The starting design is a 66-residue minibinder that lays two helices against its target, an HPt domain-containing protein from Spiribacter. Nothing here comes from a lab measurement: every structure and outcome is a computed prediction.

Target sequence: MNADDFDKEAGLACVEGDEALYEAVLTVFHQQITEEFAELPAALRDGRDAPVARQVHTLKGSAGSVGAKRLEAAASAIDRRLKADQWPLEEALIDELDAALRSAAESLRPMI

Starting design: DEDELDEDERAQLKWLGRLREALTDLMKRRAKGGISAEKIQEIEQYFARMKNRFLESLEEEEEEEQ

Co-folded model of the target and the binder:
Amino acid sequence: MNADDFDKEAGLACVEGDEALYEAVLTVFHQQITEEFAELPAALRDGRDAPVARQVHTLKGSAGSVGAKRLEAAASAIDRRLKADQWPLEEALIDELDAALRSAAESLRPMI
Amino acid sequence: DEDELDEDERAQLKWLGRLREALTDLMKRRAKGGISAEKIQEIEQYFARMKNRFLESLEEEEEEEQ
């Protein structure tokens, strides 16, 4: 698991040090980012949409709960823009979200 | 007049429910015959902590802190 993508200590703290539970949480998280959130960057490029903004907010919380620090930061930057009604989004923010999603999925692949 | 969650809060709570179900199902499969009540409590404590982190961010907007 790549330390640039994940803060393992923070993630383990959320499950009070239970490594088996943390591995199960990460397994479910990997499925979410490869299925539910995989097309989120493309949806953000298509334009302003309330369901897409809710997905960004959800991803921010989900990433934080597992210690996915890069992905959490990328989602948080976009979440702040969307809540402030700041459009259009900088393409660099969307690009970073896309990269963070791909990097997190790759970091978790050996564990699933 | 009652406490109403905004759409983002409702969506996140529904998402937490789906995550809880998925995690519980996975842990039951790994337990090979049943999951203990203690392990179920650990899962519930995890989701209680996730929910509290969400609520704490809202409180930071409305309350002063030491």

On the binder's first helix, W15 rests against target Q32, T58 and S62, while L19, A22, L23, L26 and M27 cover a largely nonpolar stretch from target L21 to V28. On the second helix, binder Y46 sits against target C14, V15 and V25. Salt bridges join binder R18 to target E36 and binder K39 to target D18.

## Along the first helix

Is the mutant with A11L, R18Q and R30P likely to gain or lose affinity? It is predicted to lose a great deal. Binder A11 lies against target R54 and binder R18 pairs with target E36, but the mutant cannot be placed reliably. Glutamine lacks arginine's charge and proline tends to break helices, so either could contribute, as could leucine's bulk.

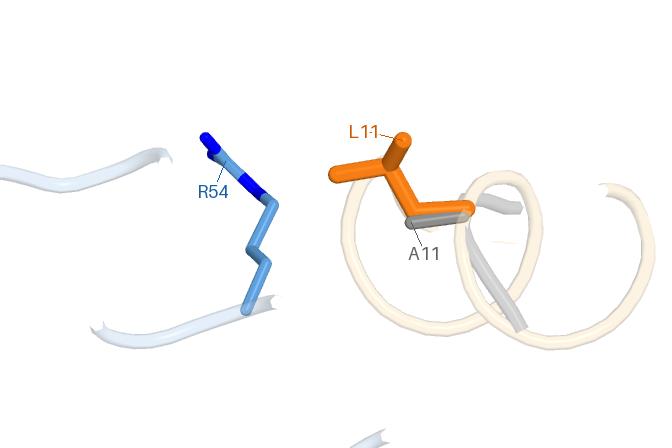
A11L beside target R54, with the old side chain in gray, the new one in orange and the target in blue. Each close-up shows one of several predicted models, with close polar atoms joined by dashes; a bond that most other predictions lack is treated as absent in the text.

## Position 19

What happens to binding with L19Y? Predicted binding increases greatly. Leucine touches target V28, whereas tyrosine also reaches target Q32. Nearby, binder Q12 and W15 gain hydrogen bonds to target T58 and E36 respectively, although binder R18 loses its salt bridge. The longer aromatic side chain probably fills this space better. This mutant becomes the best design so far.

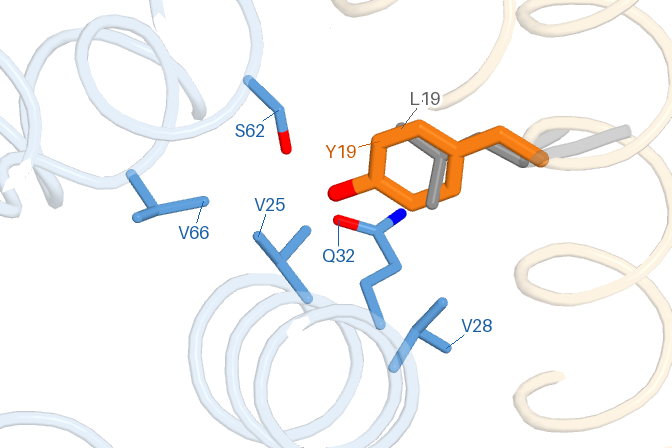
L19Y among target V25, V28, Q32, S62 and V66.

## Charges on the second helix

Is binding better after K39R, R53S and E61Q? No, it is predicted to be far worse. Binder position 39 keeps its salt bridge to target D18. However, S53 gives up arginine's contact with target G64 and its pairing with target E72, and Q61 loses a salt bridge to target K83. Those missing charge pairs are a plausible cause.

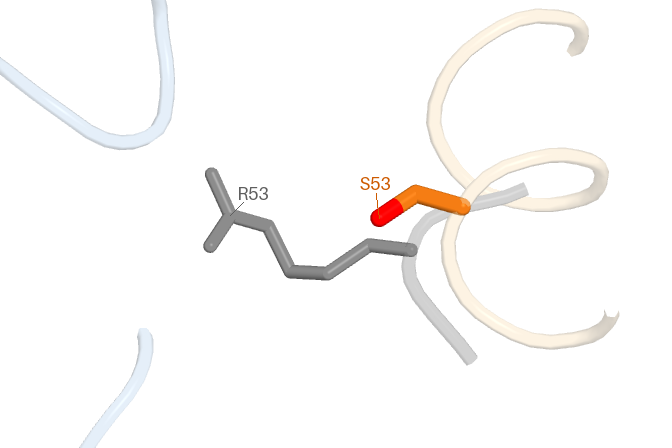
R53S, with the old binder laid onto the new pose and no target residue close enough to draw.

## Positions 22, 46 and 57

Suppose A22P, Y46L and S57A are introduced: is binding predicted to drop? Yes, steeply, and no dependable bound arrangement emerges. Binder A22 and S57 only graze the target, while Y46 covers target C14, V15, V25 and S65. Leucine may be a poor substitute for that ring, but a proline within the first helix could be just as damaging.

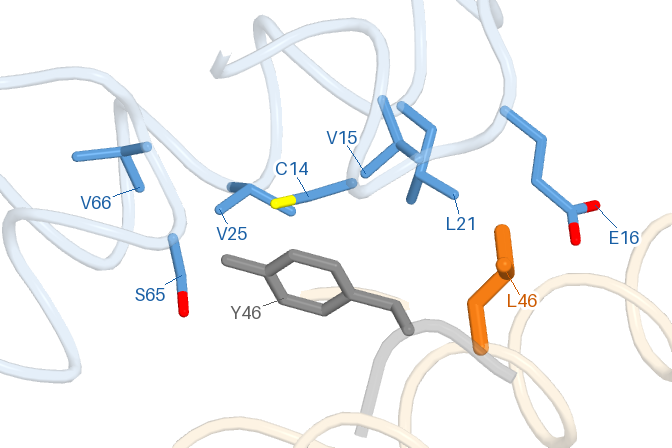
Y46L with target C14, V15, V25 and S65 among its neighbours.

## A tryptophan and two arginines

Would W15T, R49M and R53Q make the design bind any differently? Yes, it is expected to bind much more weakly, and its placement becomes uncertain. Binder W15 spans target Q32, E36, F37, T58 and S62, a surface that threonine is probably too small to cover. The other replacements remove the charges that pair with target E16 and E72.

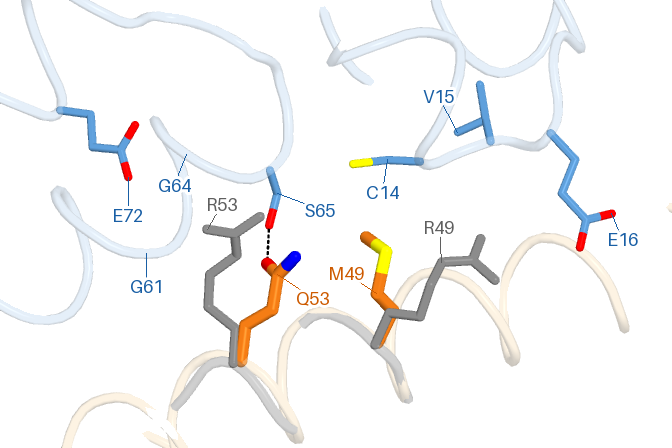
R53Q and R49M near target C14, E16, G64 and E72.

## Positions 7, 49 and 54

Is there any binding benefit from E7Q, R49Y and F54K? None: they are a large predicted liability, leaving no trustworthy pose. Binder E7 and F54 hardly meet the target, whereas R49 hydrogen-bonds to the backbone of target C14 and pairs with target E16. Losing that arginine is a reasonable suspect, though its effect is not isolated.

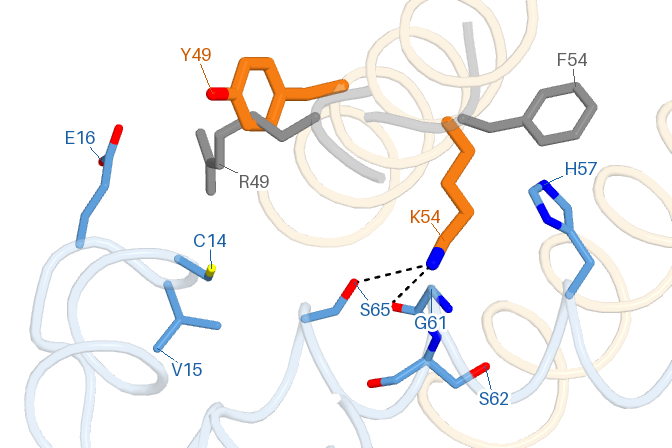
F54K and R49Y near target C14, E16, H57 and G61.

## Positions 22, 54 and 57

Is affinity likely to rise or fall with A22Q, F54L and S57L? It is predicted to rise. All three original side chains merely brush the target. Binder Q22 now rests on target V28, and binder L54 lies against target T58 while its backbone hydrogen-bonds to target H57. Binder L57 remains peripheral. A closer fit at 22 and 54 may explain the gain, and all three replacements join L19Y in the best design so far.

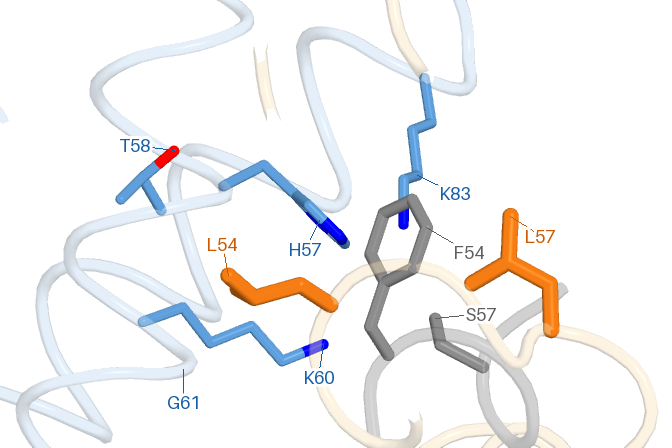
F54L and S57L beside target H57, T58, K60, G61 and K83.

## Polar side chains at 15, 26 and 50

What does introducing W15N, L26N and M50S do to binding? Modelled binding decreases sharply, with no clear docking position. Beforehand, binder W15 touches target Q32 and T58, binder L26 covers target A24 and T27, and binder M50 lies over target G61 and S62. Smaller polar side chains probably bury these surfaces less well.

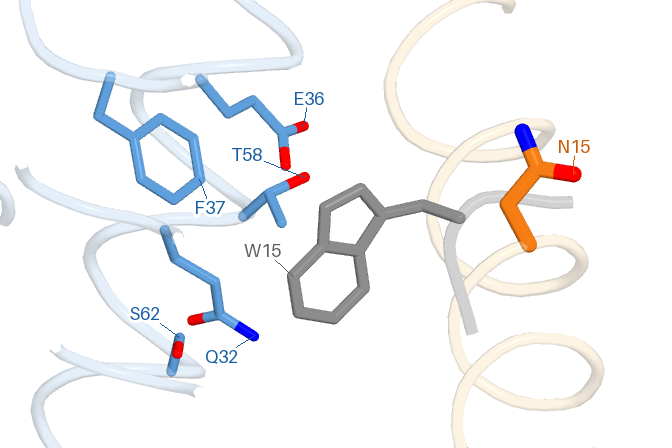
W15N, laid onto the earlier design's pose, near target Q32, E36, F37, T58 and S62.

## Positions 22, 49 and 54

Do Q22A, R49S and L54P improve binding, or not? They do not; predicted binding is much worse, and the new contacts cannot be read reliably. Alanine shortens the side chain resting on target V28, and serine cannot form a salt bridge with target E16. Proline may also distort the second helix just where its backbone meets target H57.

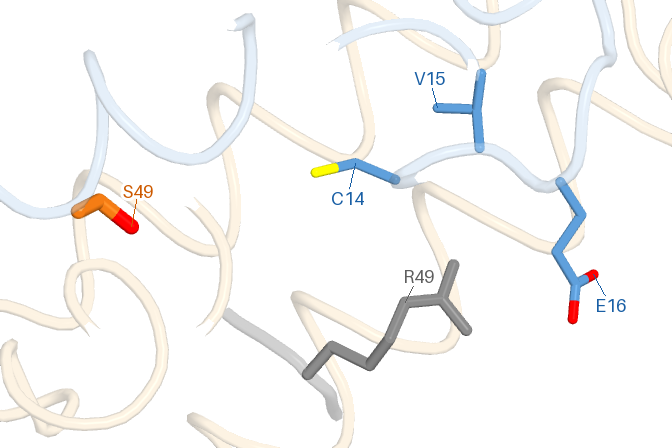
R49S, laid onto the earlier design's pose, beside target C14, V15 and E16.

## Along the second helix

With I43V, R53Y and L57K in place, is binding predicted to drop? Yes, it is. Binder position 43 stays at the fringe of target L21, and Y53 keeps arginine's contact with target G61 but not G64. Binder K57 gains a salt bridge to target D79, yet sits close to target K60 and K83. Repulsion from those lysines may outweigh the new pairing.

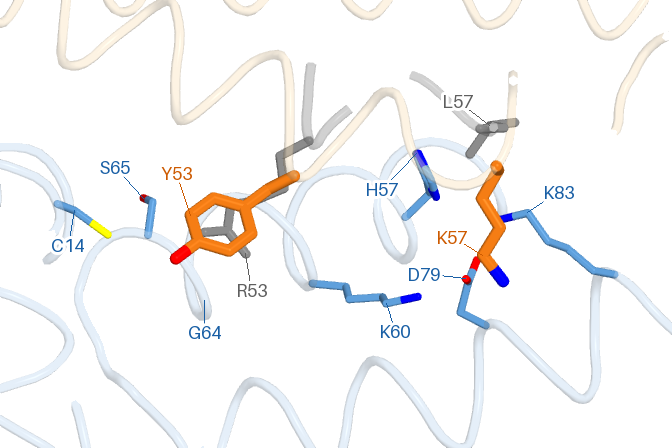
R53Y and L57K near target H57, K60, G64, D79 and K83.

## Positions 12, 15 and 46

Would the mutant with Q12T, W15G and Y46H bind differently from the best design so far? Yes, far more weakly by prediction, without settling into a credible complex. Binder Q12, W15 and Y46 hydrogen-bond to target T58, E36 and S65 respectively. Glycine removes the tryptophan side chain entirely, and the more polar histidine may suit target V15 and V25 poorly.

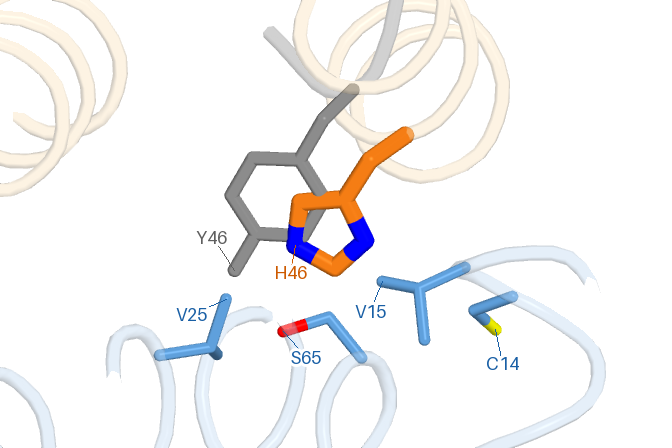
Y46H beside target C14, V15, V25 and S65.

## Positions 15, 30 and 54

Does binding benefit from W15N, R30L and L54K? No, the computed penalty is large, and the binding geometry is unresolved. Asparagine lacks tryptophan's broad ring, leucine cannot reproduce the side-chain hydrogen bond from binder R30 to target T27, and lysine puts a charge where binder L54 rests on target T58. Any of these could matter.

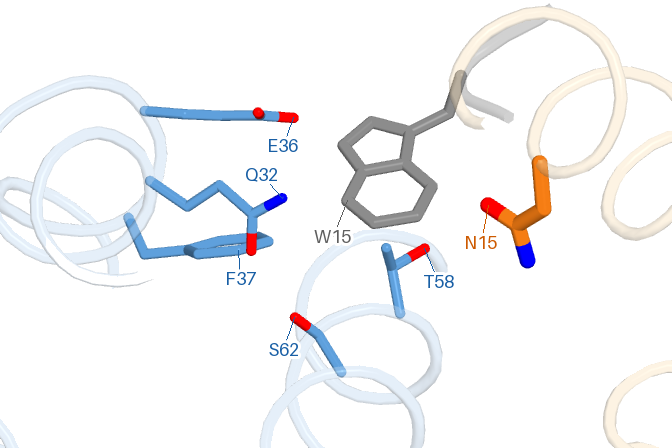
W15N, superimposed on the earlier design's pose, with target Q32, E36, F37, T58 and S62.

## Positions 15, 27 and 49

Are W15H, M27L and R49F likely to raise or lower affinity? They are predicted to lower it greatly, and no convincing pose remains. Histidine is aromatic, but may be too small to both cover target T58 and reach target E36. Phenylalanine also forfeits the charge that pairs with target E16. The effect of binder L27, replacing a methionine against target L21 and A24, cannot be separated out.

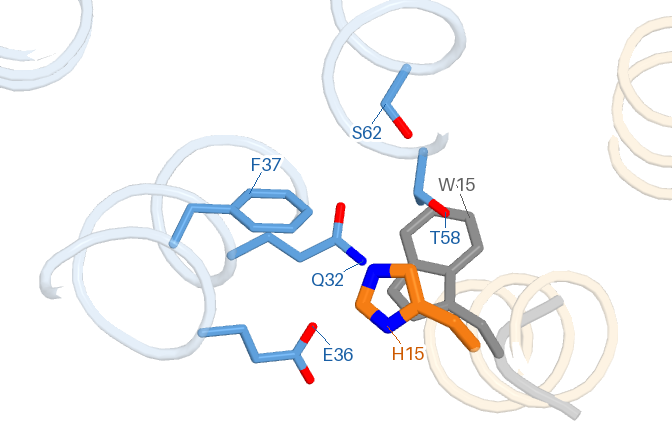
W15H among target Q32, E36, F37, T58 and S62.

## The hydroxyl at position 46

What happens to binding if Y46F is introduced? Predicted binding stays about the same. Phenylalanine loses the hydrogen bond to target S65 but still covers target V15 and V25, and also lies against target C14 and S65. This suggests that the ring matters more than its hydroxyl, although a new hydrogen bond from binder R53 to target S65 may compensate. The best design so far keeps Y46.

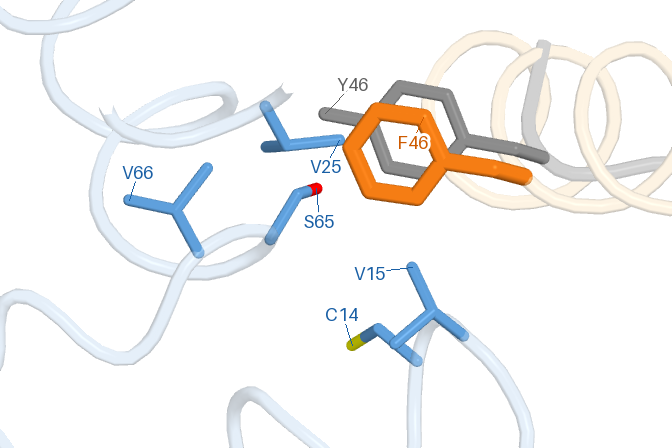
Y46F among target C14, V15, V25, S65 and V66.

## Positions 8, 23 and 54

Is binding any better with D8A, L23I and L54Y? No, it is modelled as far worse. Binder A8 still touches target R54 but loses the salt bridge. Binder I23 keeps target V25 while trading target L21 and A24 for V28, and binder Y54 engages target H57 but leaves T58. The lost charge pair and shifted packing may both contribute.

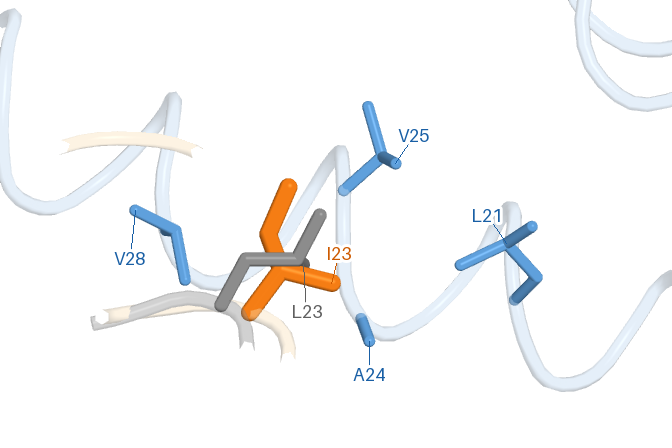
L23I beside target L21, A24, V25 and V28.

## Positions 23, 42 and 50

Assuming L23V, E42R and M50L are introduced, is binding predicted to drop? No, it is predicted to rise. Binder E42 holds a negative charge near target D18, and R42 turns that repulsion into a salt bridge. Binder V23 sits against target A24, V25 and V28, while binder L50 only skims target G61 and S62, where methionine lay closely. The charge reversal is the most plausible explanation, though it is not tested alone. All three replacements enter the best design so far.

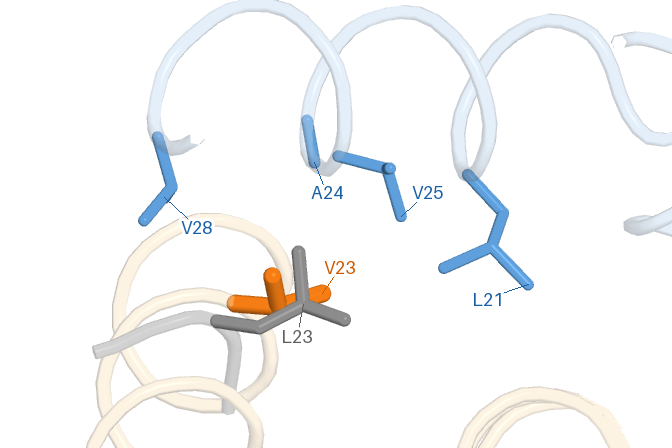
L23V beside target L21, A24, V25 and V28.

## Positions 15, 58 and 64

Would W15R, L58I and E64A change how the design binds? Yes, it is expected to bind far more weakly. Binder R15 forms a salt bridge with target E36 and touches target T58, but loses tryptophan's contacts with target Q32, F37 and S62. Binder positions 58 and 64 have little or no target contact before or after, which suggests that a charge pair cannot make up for the ring.

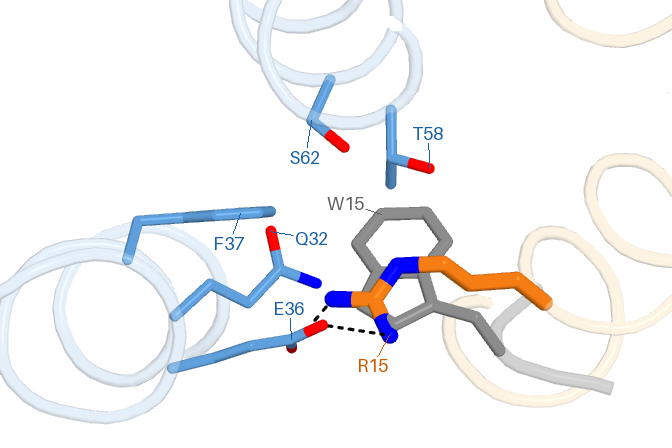
W15R among target Q32, E36, F37, T58 and S62.

## Positions 27, 46 and 60

Is anything gained from M27Q, Y46R and E60M? No, they carry a heavy predicted cost to binding, and the mutant's position on the target is unclear. Glutamine brings polarity to the site facing target A20, L21 and A24, and arginine brings charge to the one facing target V15 and V25. Both are probably poor matches, and methionine cannot keep the salt bridge from binder E60 to target K60.

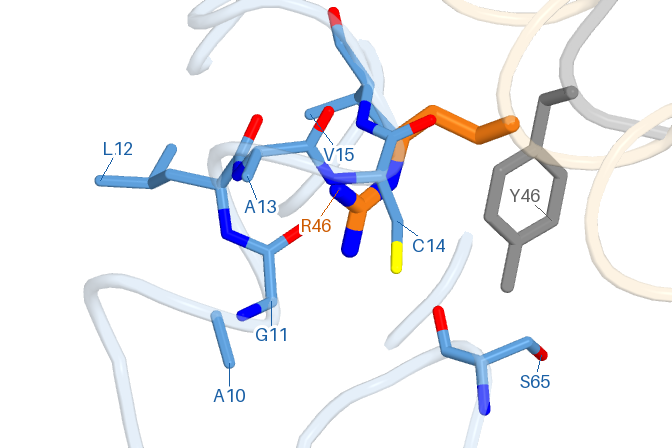
Y46R, laid onto the earlier design's pose, near target residues including C14, V15 and S65.

## What this target wants

The best design overall carries L19Y, A22Q, L23V, E42R, M50L, F54L and S57L. It is predicted to bind far better than the starting design, with a confidently modelled interface.

Final design: DEDELDEDERAQLKWLGRYREQVTDLMKRRAKGGISAEKIQRIEQYFARLKNRLLELLEEEEEEEQ

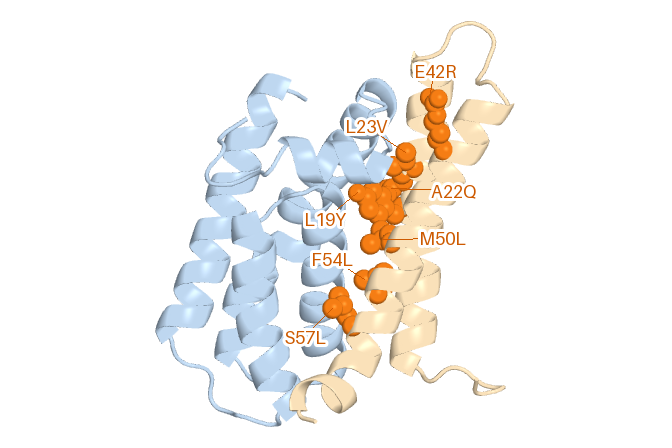
The whole final complex, with the target in pale blue, the binder in pale orange and side chains that differ from the start as orange spheres.

The predictions favor an interface built around aromatic side chains at binder positions 15, 19 and 46. W15 covers target Q32, F37, T58 and S62 and hydrogen-bonds to target E36; every mutant lacking it fares far worse, though each carries other replacements too. Y19, against target V28 and Q32, is the only replacement shown to help alone. At 46, either tyrosine or phenylalanine suits target C14, V15 and V25.

Around these rings, the favored design places nonpolar V23, L26 and M27 along the target helix from A20 to V28, with binder Q22 on target V28 and binder L54 on target T58. Its charges complement the target's: binder K39 and R42 meet target D18, binder R49 and R53 meet target E16 and E72, and binder D8 and E60 meet target R54 and K60.

Judging from combined replacements, the predictions disfavor shrinking or charging the aromatic side chains at 15 and 46, making the nonpolar face polar, removing salt bridges, placing like charges near target D18, K60 or K83, and putting proline in either helix.